Side-chain substitutions in a minibinder against a Streptomyces B12-binding protein

The target was a cobalamin B12-binding domain-containing protein from Streptomyces, possibly just one domain of it. Its site centred on a helix rich in aromatic and aliphatic side chains, bordered by loops and acidic residues.

Target sequence: MMQTAEWASPERSGPLDVVVTGLPSDAHTWNLVFIQLLIEDLGHHVINLGPCVPQDEIVESCGKYQPDLLVVSTVNGHGFQDADQLIRAIRSRWELAGLPAVIGGKLGVLGAEQRAGHDRRLREAGFDAVFQDDPEDGQDAGLGAFEAFIARLDAERAPAAGRVPVGRVPGDPADLAPVASAASLEGVAG

Starting binder, 63 residues: PTEAEKQAAIDWHRQDHADVMRSYNDKIANGNLSEETARRIRRRQPRLRVLLPQVVAAIRALP

Backbone model:
């Protein structure tokens, strides 16, 4: 009986490699840390780029790390324009055009109609999903859907060995360790 | 960085961290979160509480 020691085993391919990033105009840090810990609790590896990341650095990091998922988190209420510009830049690059990309948090401050417009515009620009905070108290408008998206992505992706032929850096030792071991967080003013 | 810059960064991190914790505590207390989502949030909050003092100490230790 042949054993399935090959990369084509049934449906588990190992942890996803996920880039988490803030946007250029958003200095908030702890939303990113929370999302990182949540993704790690789901069993995946996270490369957290931190707050205030210029667009070209986000794009370069996606090329360098070749992640399975890009997660943008912004909470200052002013992130729509940065997010729109970012995703258009990503989709215009042939090597990143297929990268799953999602965004969550608080994109604006004007209410439900603006939120619906932002959702529509960002999906049309190329985000695969948009998980905005619900301003009504006590509703889980985004976190459950976000976890479900990750679970679907994990279940549907090809084995890592069969998907990424060259240039992948899925678990760079420099990116290991939770935020606690990185006490010199990039969120430190410097 | 100057001592004033260090203190401003510490103050910013404390406020940002407090806002995140409050937001998720409110979601747990008032929301229709699934039990699994609420459990994941509660499990991670102690880690976030421990991480803040470490960030503060790292800022203070900058040359």
């Amino acid at each position: 009986m042949m054993q399935t020691a090959e990369w084509a085993s049934p449906e588990r391919s190992g942890p996803l490699d996920v880039v988490v990033t803030g946007l250029p105009s958003d200095a908030h840090t702890w939303n990113l840390v929370f999302i990182q810990l949540l993704i790690e609790d789901l069993g995946h590896h996270v490369i957290n780029l931190g707050p205030c990341v210029p667009q070209d650095e986000i794009v370069e990091s996606c090329g360098k790390y070749q992640p399975d998922l890009l997660v943008v988190s912004t909470v200052n209420g002013h992130g729509f324009q940065d997010a729109d510009q970012l995703i258009r830049a990503i989709r215009s690059r042939w090597e990143l055009a297929g990268l799953p990309a999602v965004i969550g948090g608080k994109l604006g401050v004007l209410g439900a109609e603006q939120r619906a417009g932002h959702d529509r515009r960002l999906r049309e620009a190329g985000f695969d999903a948009v998980f905005q905070d619900d301003p009504e108290d006590g509703q889980d408008a985004g976190l459950g859907a976000f976890e479900a998206f990750i679970a679907r992505l994990d279940a549907e992706r090809a084995p890592a060995a069969g998907r990424v032929p060259v240039g992948r850096v899925p678990g760079d030792p420099a990116d290991l360790a939770p935020v606690a071991s990185a006490a010199s967080l990039e969120g430190v003013a410097g | 960085p100057t001592e004033a810059e260090k203190q401003a960064a510490i103050d910013w991190h404390r406020q940002d961290h407090a806002d995140v914790m409050r937001s998720y505590n409110d979601k747990i207390a008032n929301g229709n979160l699934s039990e699994e989502t609420a459990r994941r949030i509660r499990r991670r909050q102690p880690r976030l509480r421990v991480l803040l003092p470490q960030v503060v100490a790292a800022i203070r230790a900058l040359p």

The binder's two helices closed around target Trp30, with the second running along target Phe34 and Leu37. Every structure and outcome here reflects a prediction model's view of the interface; none was measured in a lab. Each mutant was built on, and compared with, the best design so far, which I call the incumbent.

L52R was predicted to be very harmful. Binder Leu52, on the second helix, had rested against target Trp30, and with arginine there the model could not place the binder reliably. A long, charged side chain probably fitted poorly among the nonpolar groups surrounding that indole ring.

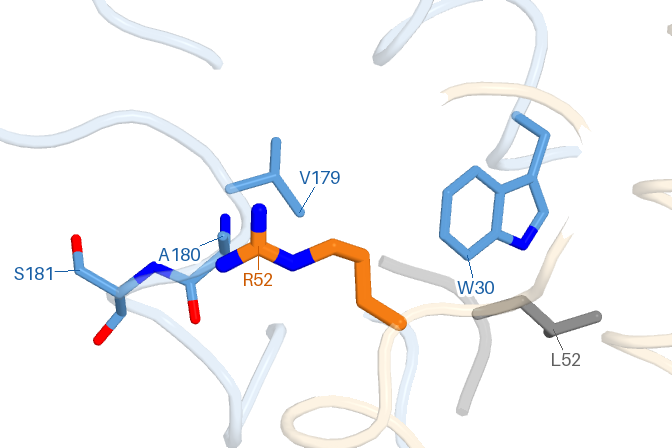
L52R overlaid on the earlier pose, with the old side chain gray, the new one orange, and target Trp30, Val179, Ala180 and Ser181 blue. In every panel, a dashed line is a polar contact in that particular model; the text counts only contacts that most of the models share.

L48R also made predicted binding much weaker. One turn away on the same helix, binder Leu48 had touched target Trp30, Val33, Phe34 and Leu37. The mutant gave no dependable complex to inspect, but the likely problem was burying a charge in a patch that offered nothing to neutralize it. The starting design remained the incumbent.

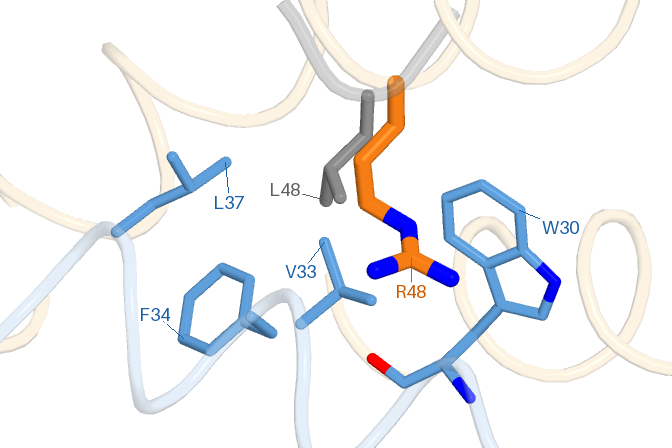
L48R overlaid on the earlier pose, among target Trp30, Val33, Phe34 and Leu37.

I59H was superior by the score and was carried forward. Neither isoleucine nor histidine at this position, late in the second helix, made a steady target contact. The gains appeared on the binder's first helix, where Val20 met target Asn31, Tyr24 hydrogen bonded to that same asparagine, and Lys27 formed a salt bridge with target Asp133. These may account for the improvement, though the contacts did not show how a distant histidine brought them about.

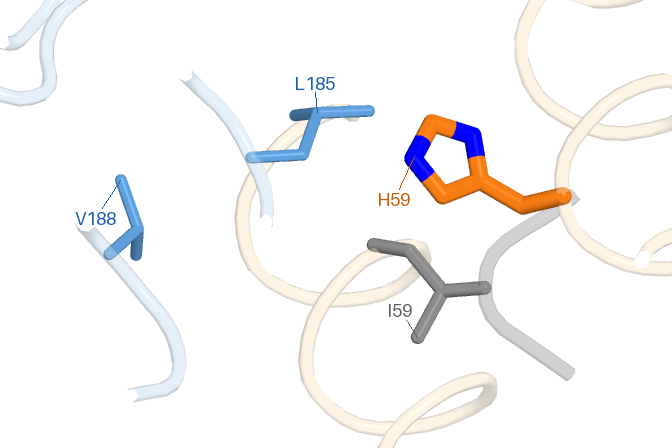
I59H, shown with target Leu185 and Val188.

With L52A, the design was far less likely to bind, by the model. Binder Leu52 had leaned on target Trp30, whereas the alanine version had no trustworthy placement. Alanine adds neither charge nor bulk, which suggested that the leucine itself was useful, either by covering the indole or by supporting the helices around it.

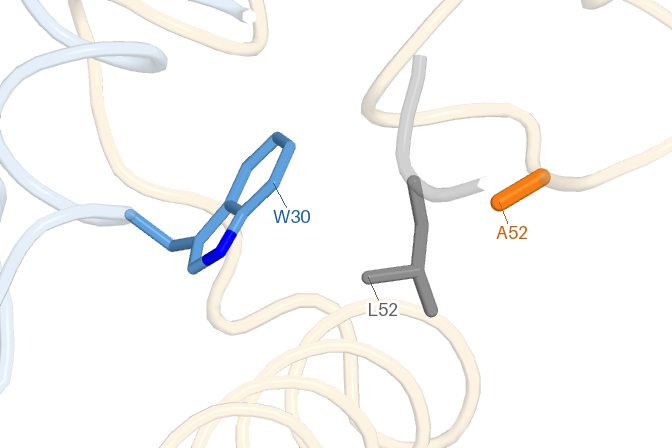
L52A beside target Trp30, with the mutant overlaid on the earlier pose.

L33V/R44I made the modelled interaction much stronger, and both substitutions joined I59H in the incumbent. Binder Arg44, on the second helix, had contacted target Leu37 and Asp41, with a hydrogen bond to the Leu37 backbone and a salt bridge to Asp41. Ile44 gave up those polar bonds and nestled against target Phe34, Leu37 and Leu38. In the binder's connecting loop, Leu33 had touched target Asp140, while Val33 used its backbone to hydrogen bond to target Gln139. Binder Thr37 and Arg40 also gained packing against target Glu147 and Asp41, respectively.

My inference is that a compact hydrocarbon suited those three nonpolar target residues, and that the salt bridge was affordable because binder Arg43 also paired with target Asp41. Since the substitutions came together, however, neither could take the credit alone.

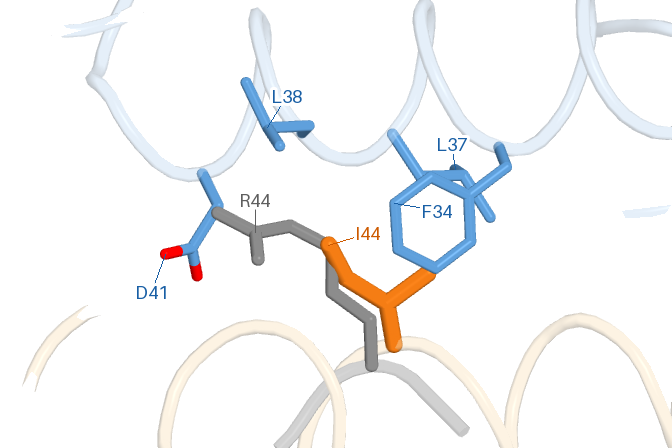
R44I with target Phe34, Leu37, Leu38 and Asp41.

S34T/L51K was predicted to be harmless, but brought no gain and was not kept. In the binder loop, Ser34 had touched target Gln139 and made a backbone hydrogen bond to target Asp140; Thr34 held no lasting contact. On the second helix, Lys51 preserved the leucine's contact with target Trp30 and added target Leu37, presumably using the hydrocarbon stretch of its side chain. Both changes may have been neutral, or they may have cancelled.

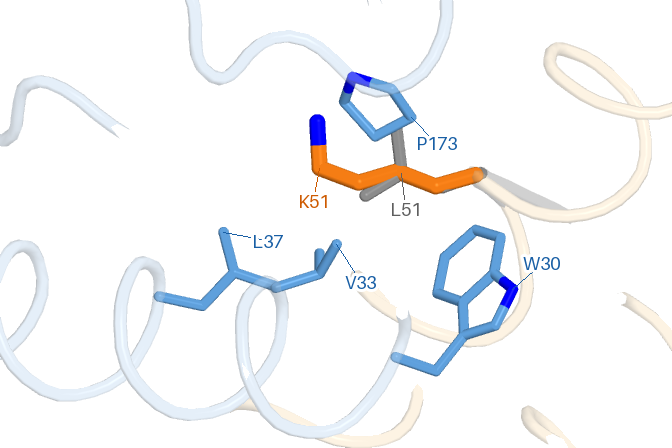
L51K with target Trp30, Val33, Leu37 and Pro173, the old binder overlaid on the new pose.

Q54E left predicted binding about the same, and the incumbent stayed. Neither glutamine nor glutamate at this second-helix position engaged the target consistently, so the added negative charge apparently had little to act on.

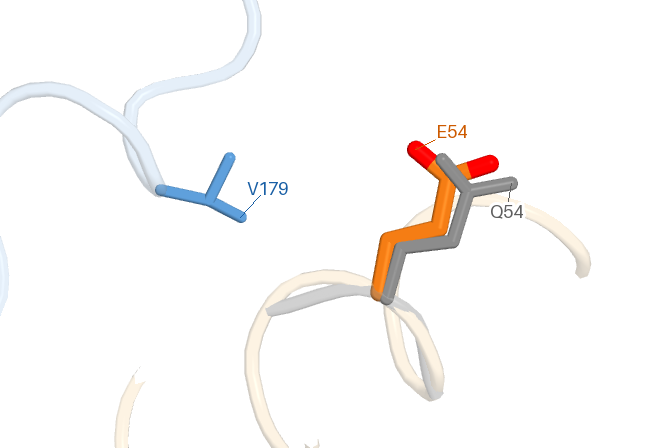
Q54E with target Val179, the old binder overlaid on the new pose.

The modelled interaction got weaker with I44Y. Binder Tyr44 still touched target Phe34, Leu37 and Leu38, as isoleucine had, and it also reached target Asp41 and hydrogen bonded to it. Meanwhile, binder Arg40 lost its packing against target Leu38 and Asp41. The larger ring may have crowded that neighbour, a reminder that an extra hydrogen bond need not improve the overall fit.

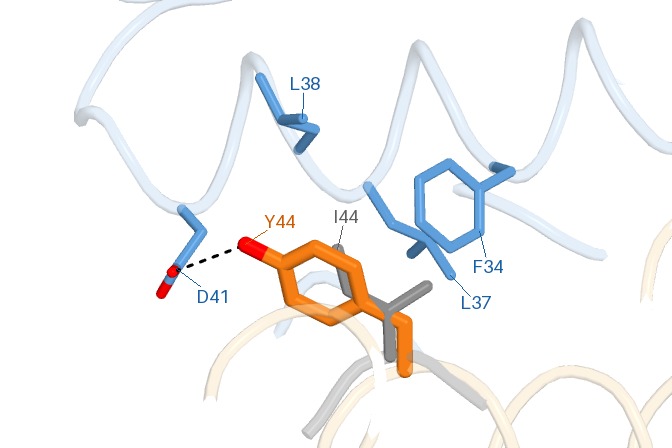
I44Y among target Phe34, Leu37, Leu38 and Asp41.

Y24I was roughly level with the incumbent by the score and was not adopted. On the binder's first helix, isoleucine kept the tyrosine's contact with target Phe34 but had no hydroxyl to bond to target Asn31. The binder also shifted, and its Ile41 lost touch with target Leu143. Nonpolar contact with Phe34 seemed to be enough at this position.

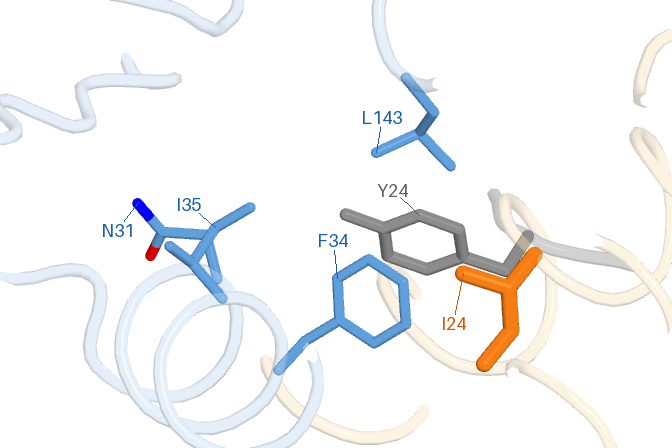
Y24I with target Asn31, Phe34, Ile35 and Leu143.

W12Y was predicted to be harmless, leaving the incumbent in place. Binder Trp12, on the first helix, had lain against target Ala27 and His28 and hydrogen bonded to the Ala27 backbone. Tyrosine covered the same pair and bonded to the His28 backbone instead. Both side chains combine an aromatic ring with a hydrogen bond donor, which probably let either serve this target loop.

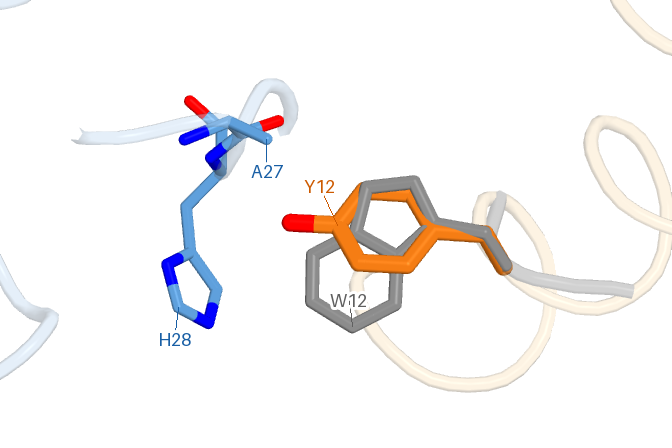
W12Y beside target Ala27 and His28.

L52A, now tested in the design carrying L33V/R44I, was inferior by the score. This time the model placed the binder, and Ala52 still touched target Trp30, as leucine had. Binder Leu51 picked up target Pro173, but two hydrogen bonds disappeared: binder Trp12 to the target Ala27 backbone, and binder His13 to target Trp30. The improved background may have cushioned the substitution, while the smaller side chain still seemed to loosen the fit around the indole.

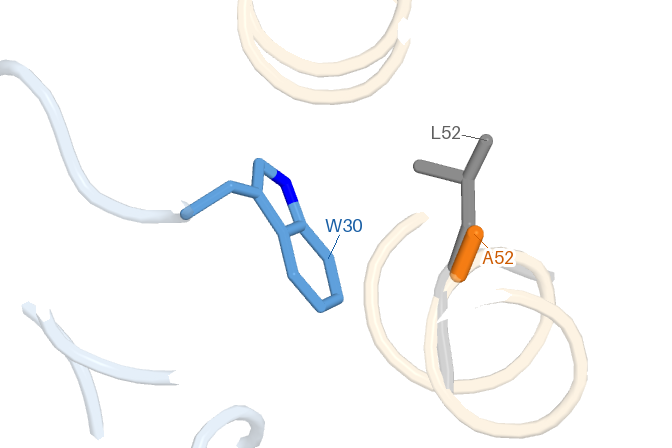
L52A beside target Trp30, the old binder overlaid on the new pose.

Predicted binding was far weaker for D16L/L52Y. Binder Asp16, on the first helix, had contacted target His28 and Trp30 and hydrogen bonded to the backbone of Thr29 and Trp30. Leu16 retained only the His28 contact, while Tyr52 stayed against Trp30 in place of leucine. Binder Trp12 lost its bond to target Ala27 and its contact with His28, and binder Thr37 lost its packing against target Glu147. New hydrogen bonds, from the binder His13 backbone to target Trp30 and from Thr37 to target Asp140, did not compensate.

Aspartate can accept hydrogen bonds from exposed backbone NH groups at the start of a helix, which is where target Thr29 and Trp30 sat. Leucine's side chain cannot. That was a plausible cause, although the bulkier Tyr52 could have shared the blame.

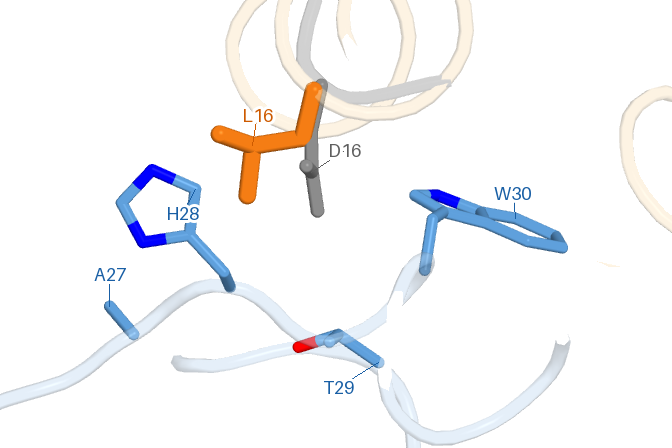
D16L with target Ala27, His28, Thr29 and Trp30, the old binder overlaid on the new pose.

By the model, D16S/H17Y was less likely to bind than the incumbent. Binder Ser16 only grazed target Trp30 and made neither of the aspartate's backbone hydrogen bonds. Next door, Tyr17 contacted Trp30 as histidine had, and binder Trp12 again lost its bond to target Ala27. Serine is polar but was perhaps too short to replace aspartate, though its effect was not separated from that of H17Y.

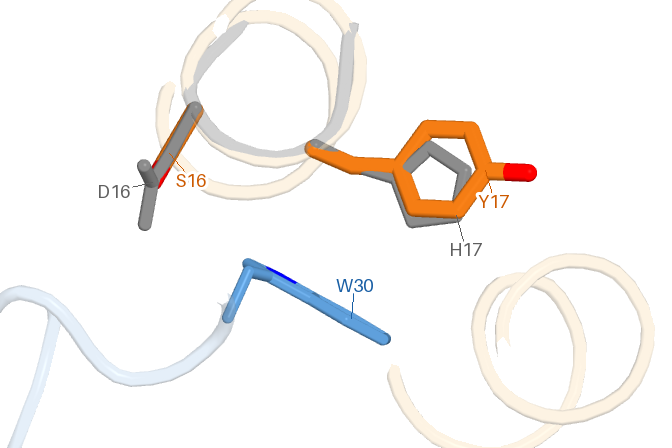
D16S/H17Y around target Trp30, the old binder overlaid on the new pose.

K27R/L48P was predicted to be severely harmful. Binder Lys27 had paired with target Asp133, and binder Leu48 had covered target Trp30, Phe34 and Leu37, but the mutant yielded no credible bound arrangement. Arginine preserves the positive charge, whereas proline removes a backbone NH and tends to kink a helix. L48P was therefore the likelier cause, although it was not tested alone.

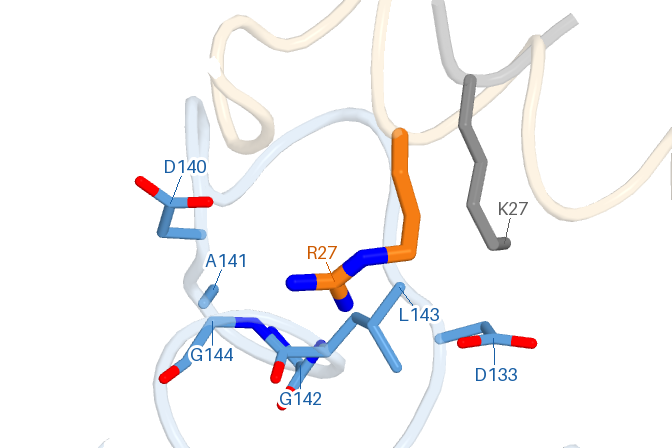
K27R overlaid on the earlier pose, with target Asp133 and the stretch from Asp140 to Gly144.

With L48A, the modelled interaction was essentially unchanged, and the incumbent was retained. Where binder Leu48 had pressed against target Trp30, Phe34 and Leu37, alanine merely brushed Trp30 and Leu37. Binder Val20 and Gln45 gained contact with target Phe34, possibly making up the difference. The earlier trouble at position 48 thus seemed to come from what arginine or proline introduced more than from the loss of leucine.

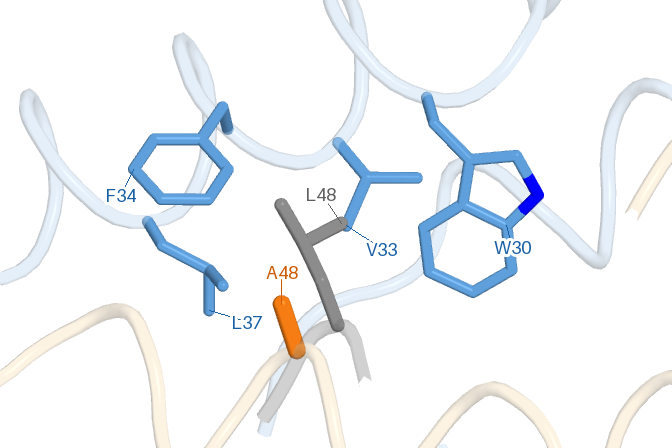
L48A with target Trp30, Val33, Phe34 and Leu37.

The best design overall carried L33V/R44I/I59H. Its predicted binding was much stronger than that of the starting design, and the model was confident in its interface.

Final binder: PTEAEKQAAIDWHRQDHADVMRSYNDKIANGNVSEETARRIRRIQPRLRVLLPQVVAAHRALP

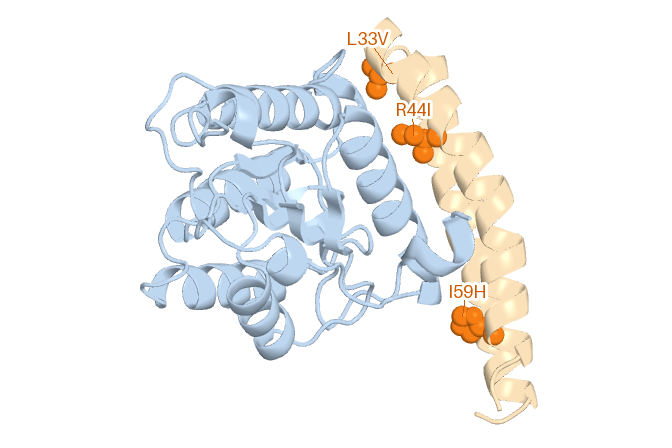
The whole final complex, with the target pale blue, the binder pale orange and the L33V/R44I/I59H side chains as orange spheres.

Taken together, the predictions favored a binder that enclosed target Trp30 between its helices, using His13, Asp16, His17 and Val20 on one side and Leu48, Leu51, Leu52 and Val55 on the other. The clearest preference was for leucine at 52. Aspartate at 16, bonded to the target backbone, also looked important, although that evidence came from double mutants. Against target Phe34, Leu37 and Leu38, the predictions favored a compact hydrophobic residue at binder position 44, which arrived together with Val33 in the loop. Binder Lys27, Arg40 and Arg43 met the target's acidic border of Asp133, Asp41 and Glu147, and histidine was preferred to isoleucine at 59 without any steady contact.

The model tolerated Tyr12, Ile24, Ala48, Glu54 and the Thr34/Lys51 pair in the binder. It argued against arginine at 48 or 52, alanine at 52, a bulky tyrosine at 44 and, less certainly, proline within the second helix or the loss of the carboxylate at 16.